# Designing a minibinder for a YbgC/YbaW family acyl-CoA thioesterase

The target is a YbgC/YbaW family acyl-CoA thioesterase from Planctomycetota, or possibly one domain of it. The binder has 78 residues.

Target sequence: MTVAKHETSVRVRYAETDRMGIVYHGNYFQYFEIGRTEAMRSLGATYRALEERGFALAVVECAANFRAAAKYDDELRIVTIPAPAGRVRLRFDYEIWRGEKLLCEGFTVLACLREGKPVELPPEIRAMIGTA

Starting binder: MKKKKKLKIKVEVEVEKNDDGEITINVKAKLEDEDLENLGKAQDLAFLKGLKEVAENAFRYQDPGVYYYEIYVPVKDS

A model of the two together, with the target as the first chain:
Amino acid sequence: MTVAKHETSVRVRYAETDRMGIVYHGNYFQYFEIGRTEAMRSLGATYRALEERGFALAVVECAANFRAAAKYDDELRIVTIPAPAGRVRLRFDYEIWRGEKLLCEGFTVLACLREGKPVELPPEIRAMIGTA
Amino acid sequence: MKKKKKLKIKVEVEVEKNDDGEITINVKAKLEDEDLENLGKAQDLAFLKGLKEVAENAFRYQDPGVYYYEIYVPVKDS
Repeated sequence: MTVAKHETSVRVRYAETDRMGIVYHGNYFQYFEIGRTEAMRSLGATYRALEERGFALAVVECAANFRAAAKYDDELRIVTIPAPAGRVRLRFDYEIWRGEKLLCEGFTVLACLREGKPVELPPEIRAMIGTA
Repeated sequence: MKKKKKLKIKVEVEVEKNDDGEITINVKAKLEDEDLENLGKAQDLAFLKGLKEVAENAFRYQDPGVYYYEIYVPVKDS
């Protein structure tokens, strides 16, 4: 099963950095969220639309490997790859690049919930992770 | 009798230093399956905030090693 690779770009803002202009490591998880949100939007499965139908996606697992530092004013490419993780779960793999240098990689697993209970992924999410 | 409780989420942080002196920080966290019913938007935001604090703390203390942290996330009252 082949899933789409999505890219978006962000410019590192001063508020995201320490006094030396180095991005706080915790902010990479926000970059993951940006990538995931934009990937879902581009594939027709926005968070807002899902929530209006009573679904919620909640992060239940994450990991990150911080290989090199991003700095103020860097342009980062956030590569996001949706992947299946079961009937009620969705996985996203992430890479964060500055030019040709990989700065960070990781993943999140989200559970699909409705009224606080795990439910099967809705069709638009299944299509997102099952298409080439 | 449905009282508010907090989920305790264990976070593992590994700090590695290679022969070139480069530092790699690995952060991992996972919620257990039985805790899924306690999740919602507020819990997701608290989890993210906790992860950011753990990662920032790990960056401050970059000696090689494995470190364990705990994040407390309020449960959904249902």

The site centres on a target strand running from Leu57 to Phe66, flanked by a helix bearing His25 and Phe29, and by Arg89 and Pro118. The binder pairs its second strand with this strand and lays two helices alongside.

All structures and binding changes here are computed, and none is confirmed by measurement. Each step mutates the parent, the best binder so far. Mutations come in pairs, so individual effects can only be inferred.

## Step 1: p.Ala29Gln and p.Phe59Tyr

These mutations are expected to hurt. Binder Ala29, in the pairing strand, makes a backbone hydrogen bond with target Cys62; glutamine loses it, perhaps through crowding. Tyrosine, in the second helix, still meets target His25. The starting binder remains the parent.

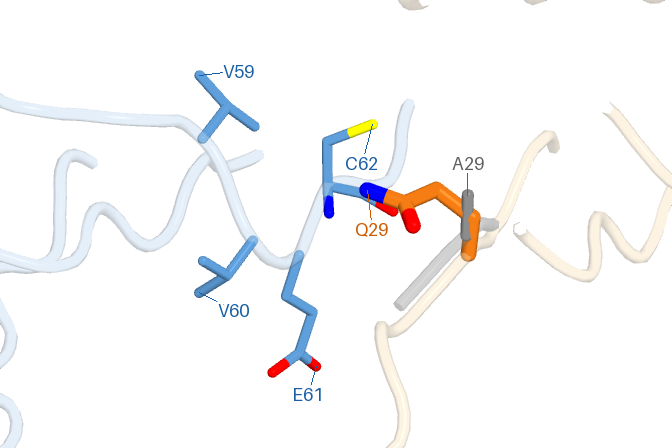
Binder p.Ala29Gln beside target Val59 to Cys62, with the old side chain gray, the new one orange and the target blue. In every panel, a dashed line is a polar contact in that particular model; some don't hold up in repeat predictions, and the text doesn't count them.

## Step 2: p.Leu36Val and p.Leu39Met

This pair is predicted to be beneficial. In the binder's first helix, residue 36 trades target Pro118 for Val60, a suitably nonpolar partner for valine. Loop residue 39 only grazes target Ala58 and Leu113, before and after. Both mutations enter the parent.

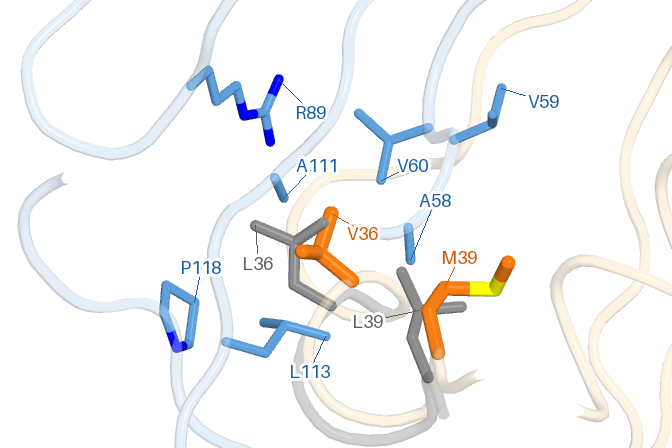
Binder p.Leu36Val and p.Leu39Met among target Ala58, Val59, Val60, Leu113 and Pro118.

## Step 3: p.Val27Asn and p.Phe59Ala

The predicted effect is deleterious. Polar asparagine keeps the strand's hydrogen bond to target Ala64 but gives up valine's contacts with target Phe29 and Phe66. Alanine still reaches target His25, with less surface to offer. The parent stays.

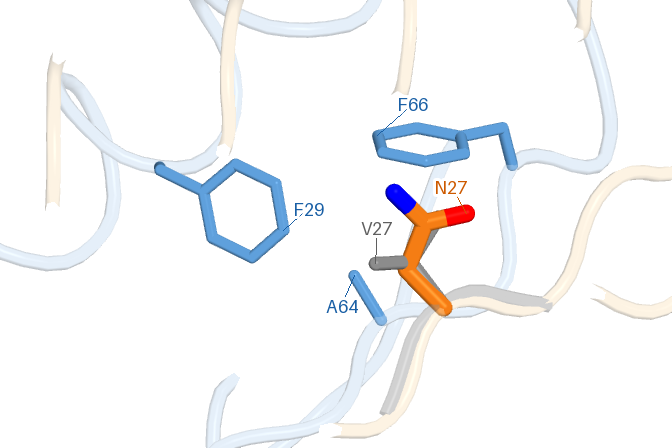
Binder p.Val27Asn with target Phe29, Ala64 and Phe66.

## Step 4: p.Thr24Ile and p.Val36Ile

Together these are predicted to be neutral. Binder strand residue 24 remains peripheral, and Ile36 meets target Val60 just as valine does. Neither is kept.

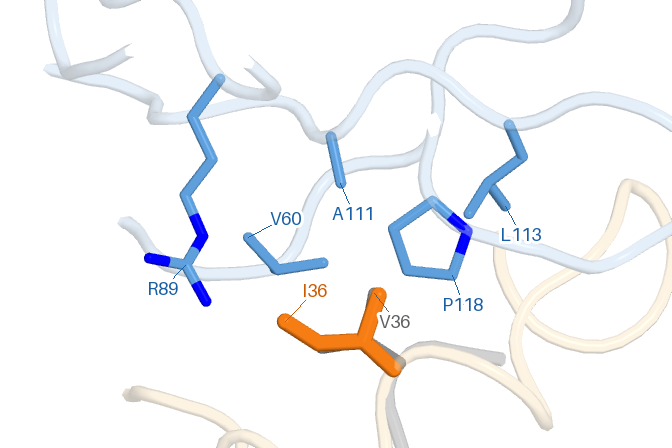
Binder p.Val36Ile near target Val60, Leu113 and Pro118.

## Step 5: p.Asn26Ser and p.Leu31Val

The two changes are expected to help. Serine loosens the strand's contact with target Asn65, while Val31, just past the strand, retains both the backbone hydrogen bond and the packing with target Val60. These contacts do not explain the gain. This becomes the parent.

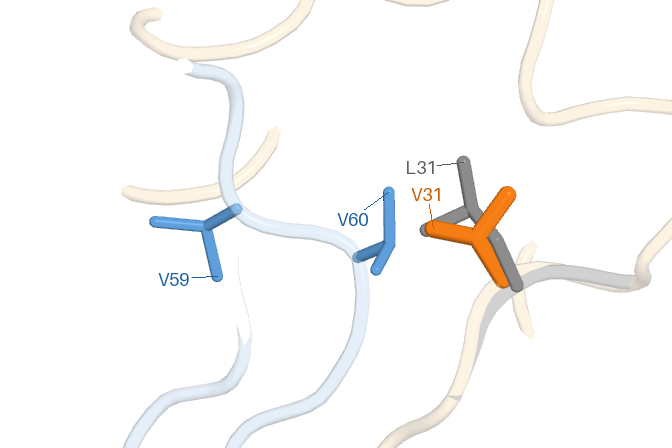
Binder p.Leu31Val beside target Val59 and Val60.

## Step 6: p.Leu51Lys and p.Lys52Ser

This combination is expected to hurt badly. In the binder's second helix, Leu51 covers target Phe29 and Cys62; lysine keeps only Phe29 and brings a charge to a nonpolar patch. Serine loses Lys52's contact with target Gly26 and its hydrogen bond to target Gln30. Both are discarded.

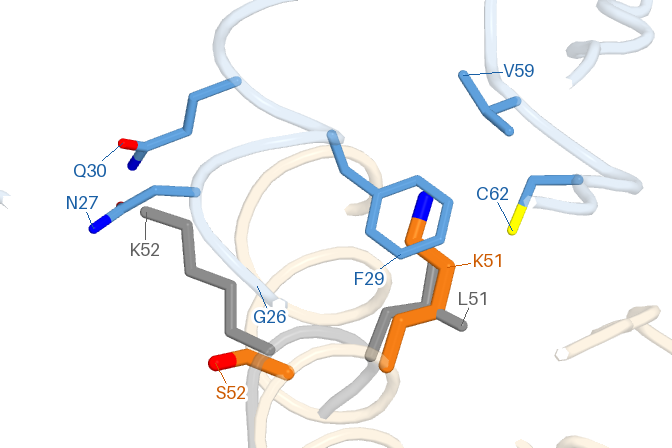
Binder p.Leu51Lys and p.Lys52Ser facing target Gly26, Phe29, Gln30 and Cys62.

## Step 7: p.Glu37Tyr and p.Lys41Glu

The pair is predicted to be strongly deleterious. Tyrosine, in the first helix, settles against target Gly116. However, charge reversal in the second helix removes Lys41's salt bridge with target Glu51, and binder Asp33 loses its bridge to target Arg89. The parent is unchanged.

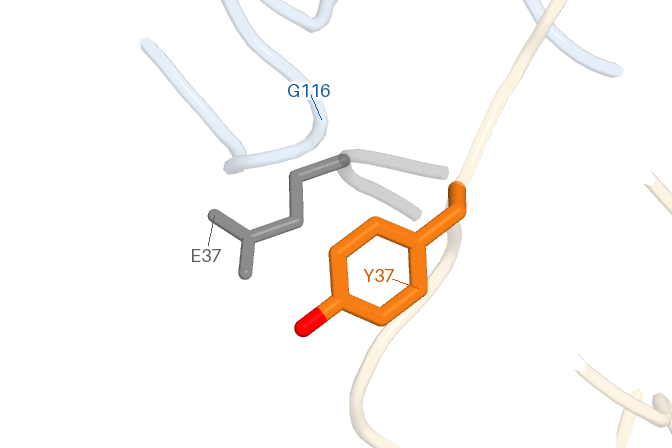
Binder p.Glu37Tyr by target Gly116, with the old binder overlaid on the new pose.

## Step 8: p.Glu37Asp and p.Leu51Ala

Again the change is expected to hurt greatly. Asp37 makes firmer contact with target Pro118, but Ala51 no longer reaches target Cys62, and binder Val27 loses target Phe29. An underfilled hydrophobic patch is a plausible cause. Neither mutation is retained.

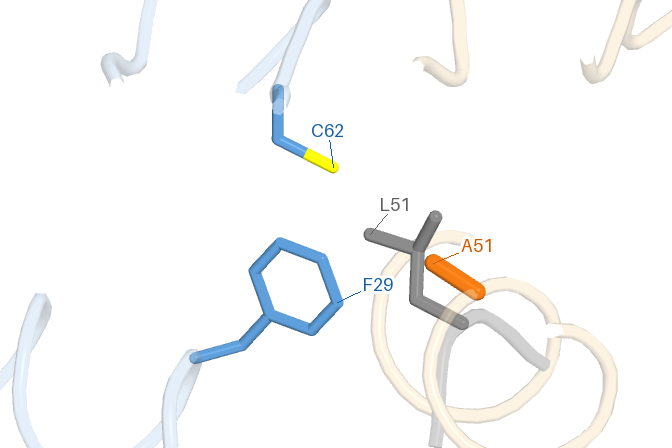
Binder p.Leu51Ala opposite target Phe29 and Cys62.

## Step 9: p.Val27Ile and p.Asp33Glu

These conservative mutations are predicted to be beneficial. Ile27 keeps target Phe29, Phe66 and the backbone bond to Ala64, and binder Glu33 keeps the salt bridge with target Arg89. Each side chain gains a carbon, which may improve fit or reach. Both are carried forward.

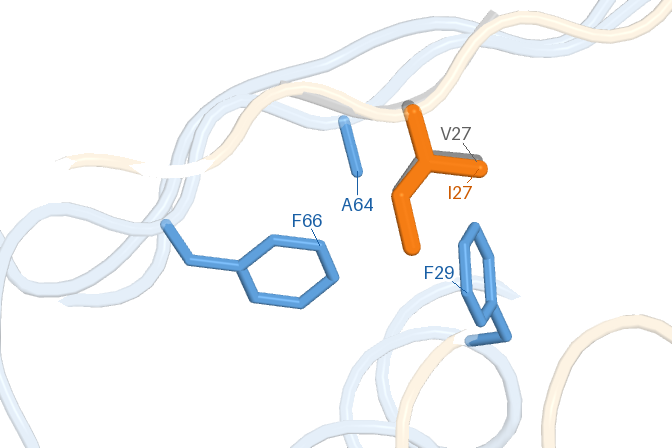
Binder p.Val27Ile with target Phe29, Ala64 and Phe66.

## Step 10: p.Asp44Lys and p.Lys52Ala

A strongly deleterious effect is predicted. Asp44, in the binder's second helix, lies against target Ala58 and hydrogen-bonds to the backbone of target Val59; lysine does neither. Ala52 still touches target Gly26 but cannot form the parent's hydrogen bond to target Asn27. The parent stands.

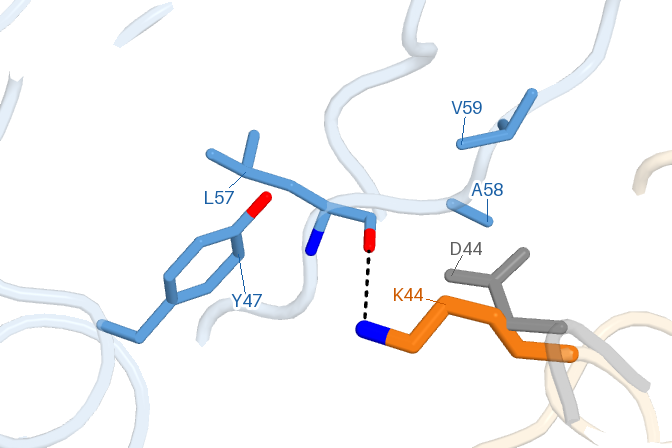
Binder p.Asp44Lys near target Tyr47, Ala58 and Val59.

## Step 11: p.Thr24Val and p.Asp44Ser

Here the prediction is neutral. Serine preserves both the contact with target Ala58 and the bond to target Val59, suggesting that a short polar group suffices without a negative charge. Val24 merely brushes target Phe66, as threonine does. The pair is not adopted.

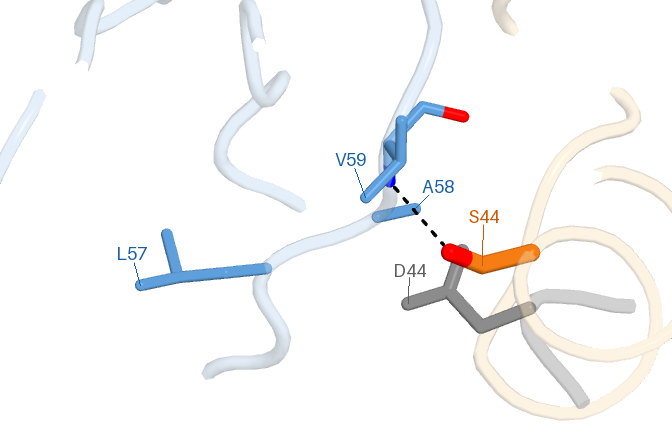
Binder p.Asp44Ser beside target Leu57, Ala58 and Val59.

## Step 12: p.Ile25Leu and p.Leu51Val

These swaps are expected to hurt. Strand residue 25 keeps target Phe66 and adds target His25, and Val51 retains leucine's partners. Nearby, though, binder Leu48 loses target Phe29 and binder Lys52 loses its hydrogen bond, hinting at a shifted helix. The parent is kept.

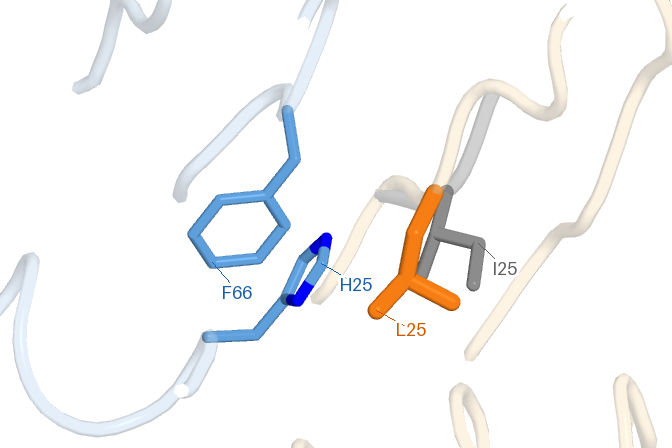
Binder p.Ile25Leu with target His25 and Phe66.

## Step 13: p.Ala29Phe and p.Phe47Leu

This exchange is predicted to be highly deleterious. Binder Phe29 keeps its backbone bond and gains packing with target Val59 and Cys62, while Leu47, in the second helix, largely loses Val59. A ring on the strand may be a poor substitute for one on the helix. Both are dropped.

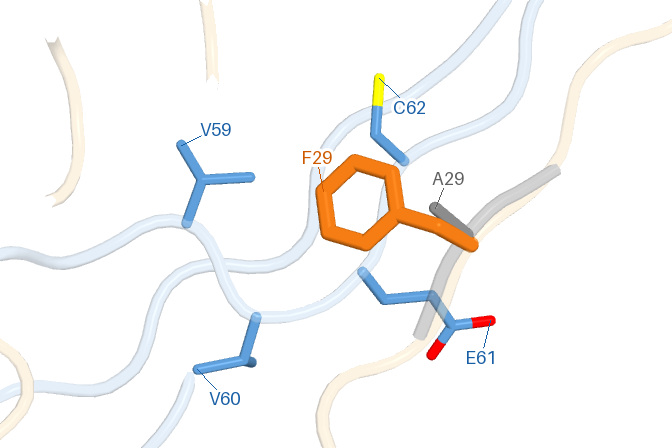
Binder p.Ala29Phe against target Val59 to Cys62.

## Step 14: p.Ile25Met and p.Leu48Ile

The result is predicted to be neutral. Methionine holds target Phe66 and adds target His25, while helix residue 48 moves from target Phe29 to Val59. Both positions seem to allow some hydrophobic variation. The parent stays.

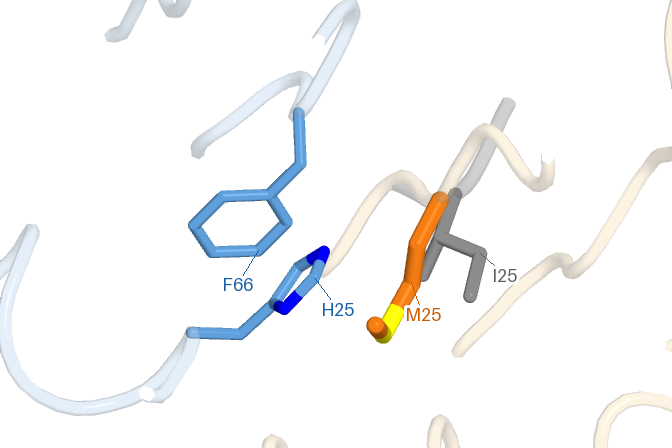
Binder p.Ile25Met with target His25 and Phe66.

## Step 15: p.Ile27Lys and p.Lys30Arg

These strand mutations are expected to hurt severely. The complex cannot be modelled with confidence, so the new contacts are unknown. Arginine conserves the charge beside target Glu61, making lysine against target Phe29 and Phe66 the likelier cause. Neither is kept.

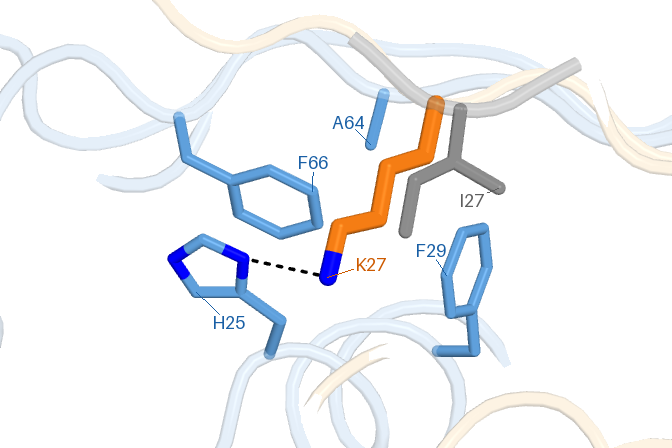
Binder p.Ile27Lys with target His25, Phe29, Ala64 and Phe66.

## Step 16: p.Glu37His and p.Asp44Arg

The prediction is strongly deleterious. His37 loses the parent's contact with target Pro118. Arg44 keeps target Ala58 but, like lysine, forfeits the bond to target Val59, and several binder contacts with target Phe29 and Phe66 disappear. The parent is unchanged.

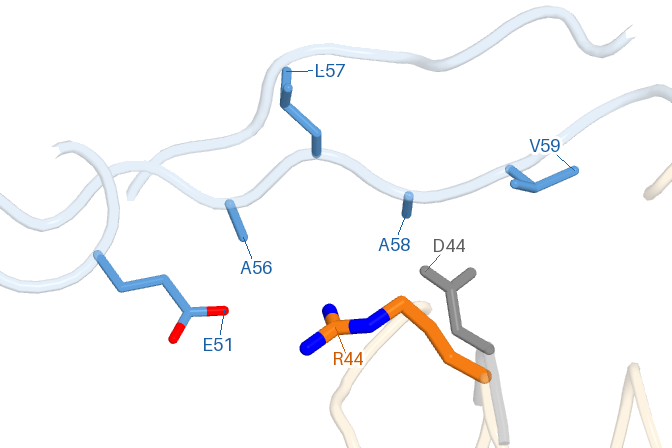
Binder p.Asp44Arg near target Glu51, Ala58 and Val59.

## Step 17: p.Lys41Glu and p.Leu51Lys

Combined, these are expected to hurt greatly. Binder Glu41 cannot bridge to the like-charged target Glu51, and binder Lys51 leaves target Phe29 and Cys62 altogether. Both are set aside.

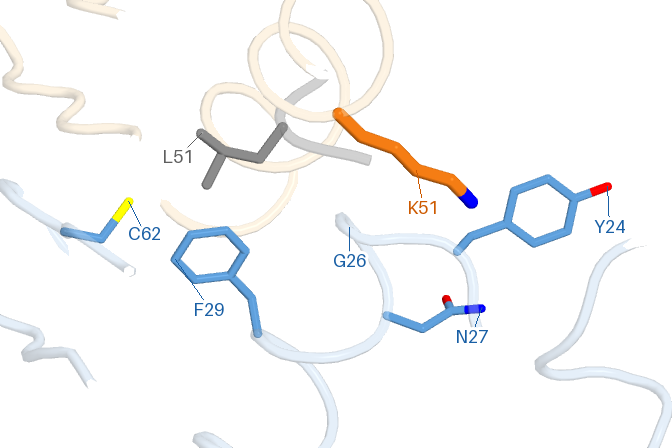
Binder p.Leu51Lys near target Gly26, Phe29 and Cys62.

## Step 18: p.Thr24Phe and p.Phe59His

This pair is predicted to be neutral. Phe24 gains contact with target Arg67, while histidine keeps target His25 but loses target Phe66. The effects may be small or may cancel. The parent remains.

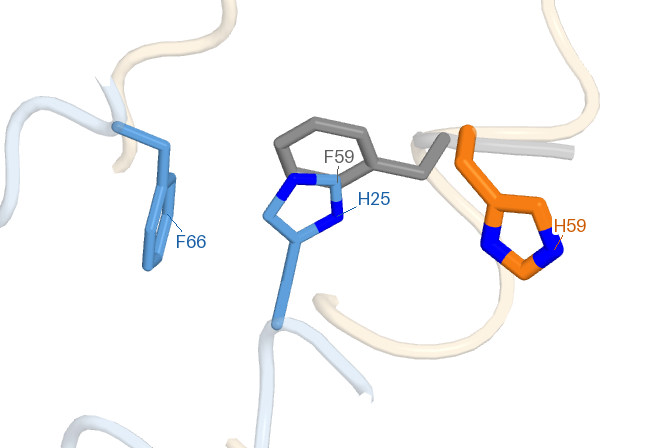
Binder p.Phe59His with target His25 and Phe66.

## Step 19: p.Ala29Tyr and p.Glu37Asp

The mutations are predicted to be strongly deleterious. Tyr29 packs against target Val59 and Cys62, but binder Asp44 and Phe47 lose their hold on Val59, as though the ring wedges the helix away. Asp37 only skims target Pro118. Neither is retained.

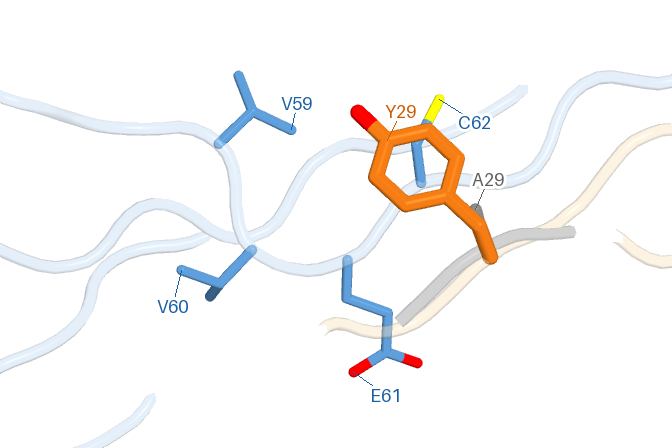
Binder p.Ala29Tyr against target Val59 to Cys62.

## The resulting binder

The best design comes from step 9 and carries p.Asn26Ser, p.Val27Ile, p.Leu31Val, p.Asp33Glu, p.Leu36Val and p.Leu39Met. It is predicted to bind far better than the starting binder, with a confidently modelled interface.

Final binder: MKKKKKLKIKVEVEVEKNDDGEITISIKAKVEEEDVENMGKAQDLAFLKGLKEVAENAFRYQDPGVYYYEIYVPVKDS

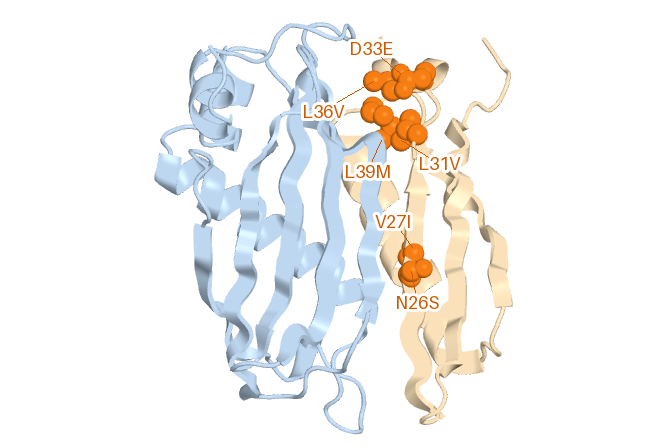
The final complex, with the target pale blue, the binder pale orange and the mutated side chains as orange spheres.

## What this target wants

The predictions favor strand pairing from binder residues 25, 27, 29 and 31 to target Phe66, Ala64, Cys62 and Val60. They favor hydrophobic side chains at binder positions 25, 27, 31 and 36, and alanine at 29, where every larger replacement belongs to a poorer design.

In the binder's second helix, they favor Phe47 against target Val59, Leu51 over target Phe29 and Cys62, and an aliphatic residue at 48. Position 44 suits a short hydrogen-bond acceptor, aspartate or serine. Around this core, they favor binder Glu33 facing target Arg89, Lys41 facing target Glu51, and Lys52 reaching the target helix. Binder Glu37 and Phe59 are reasonable to keep, though their roles are less clear, and position 24 appears tolerant.

The predictions argue against polar or charged residues at binder position 27, lysine or smaller side chains at 51, long basic residues at 44, charge reversal at 41, and shortening Lys52.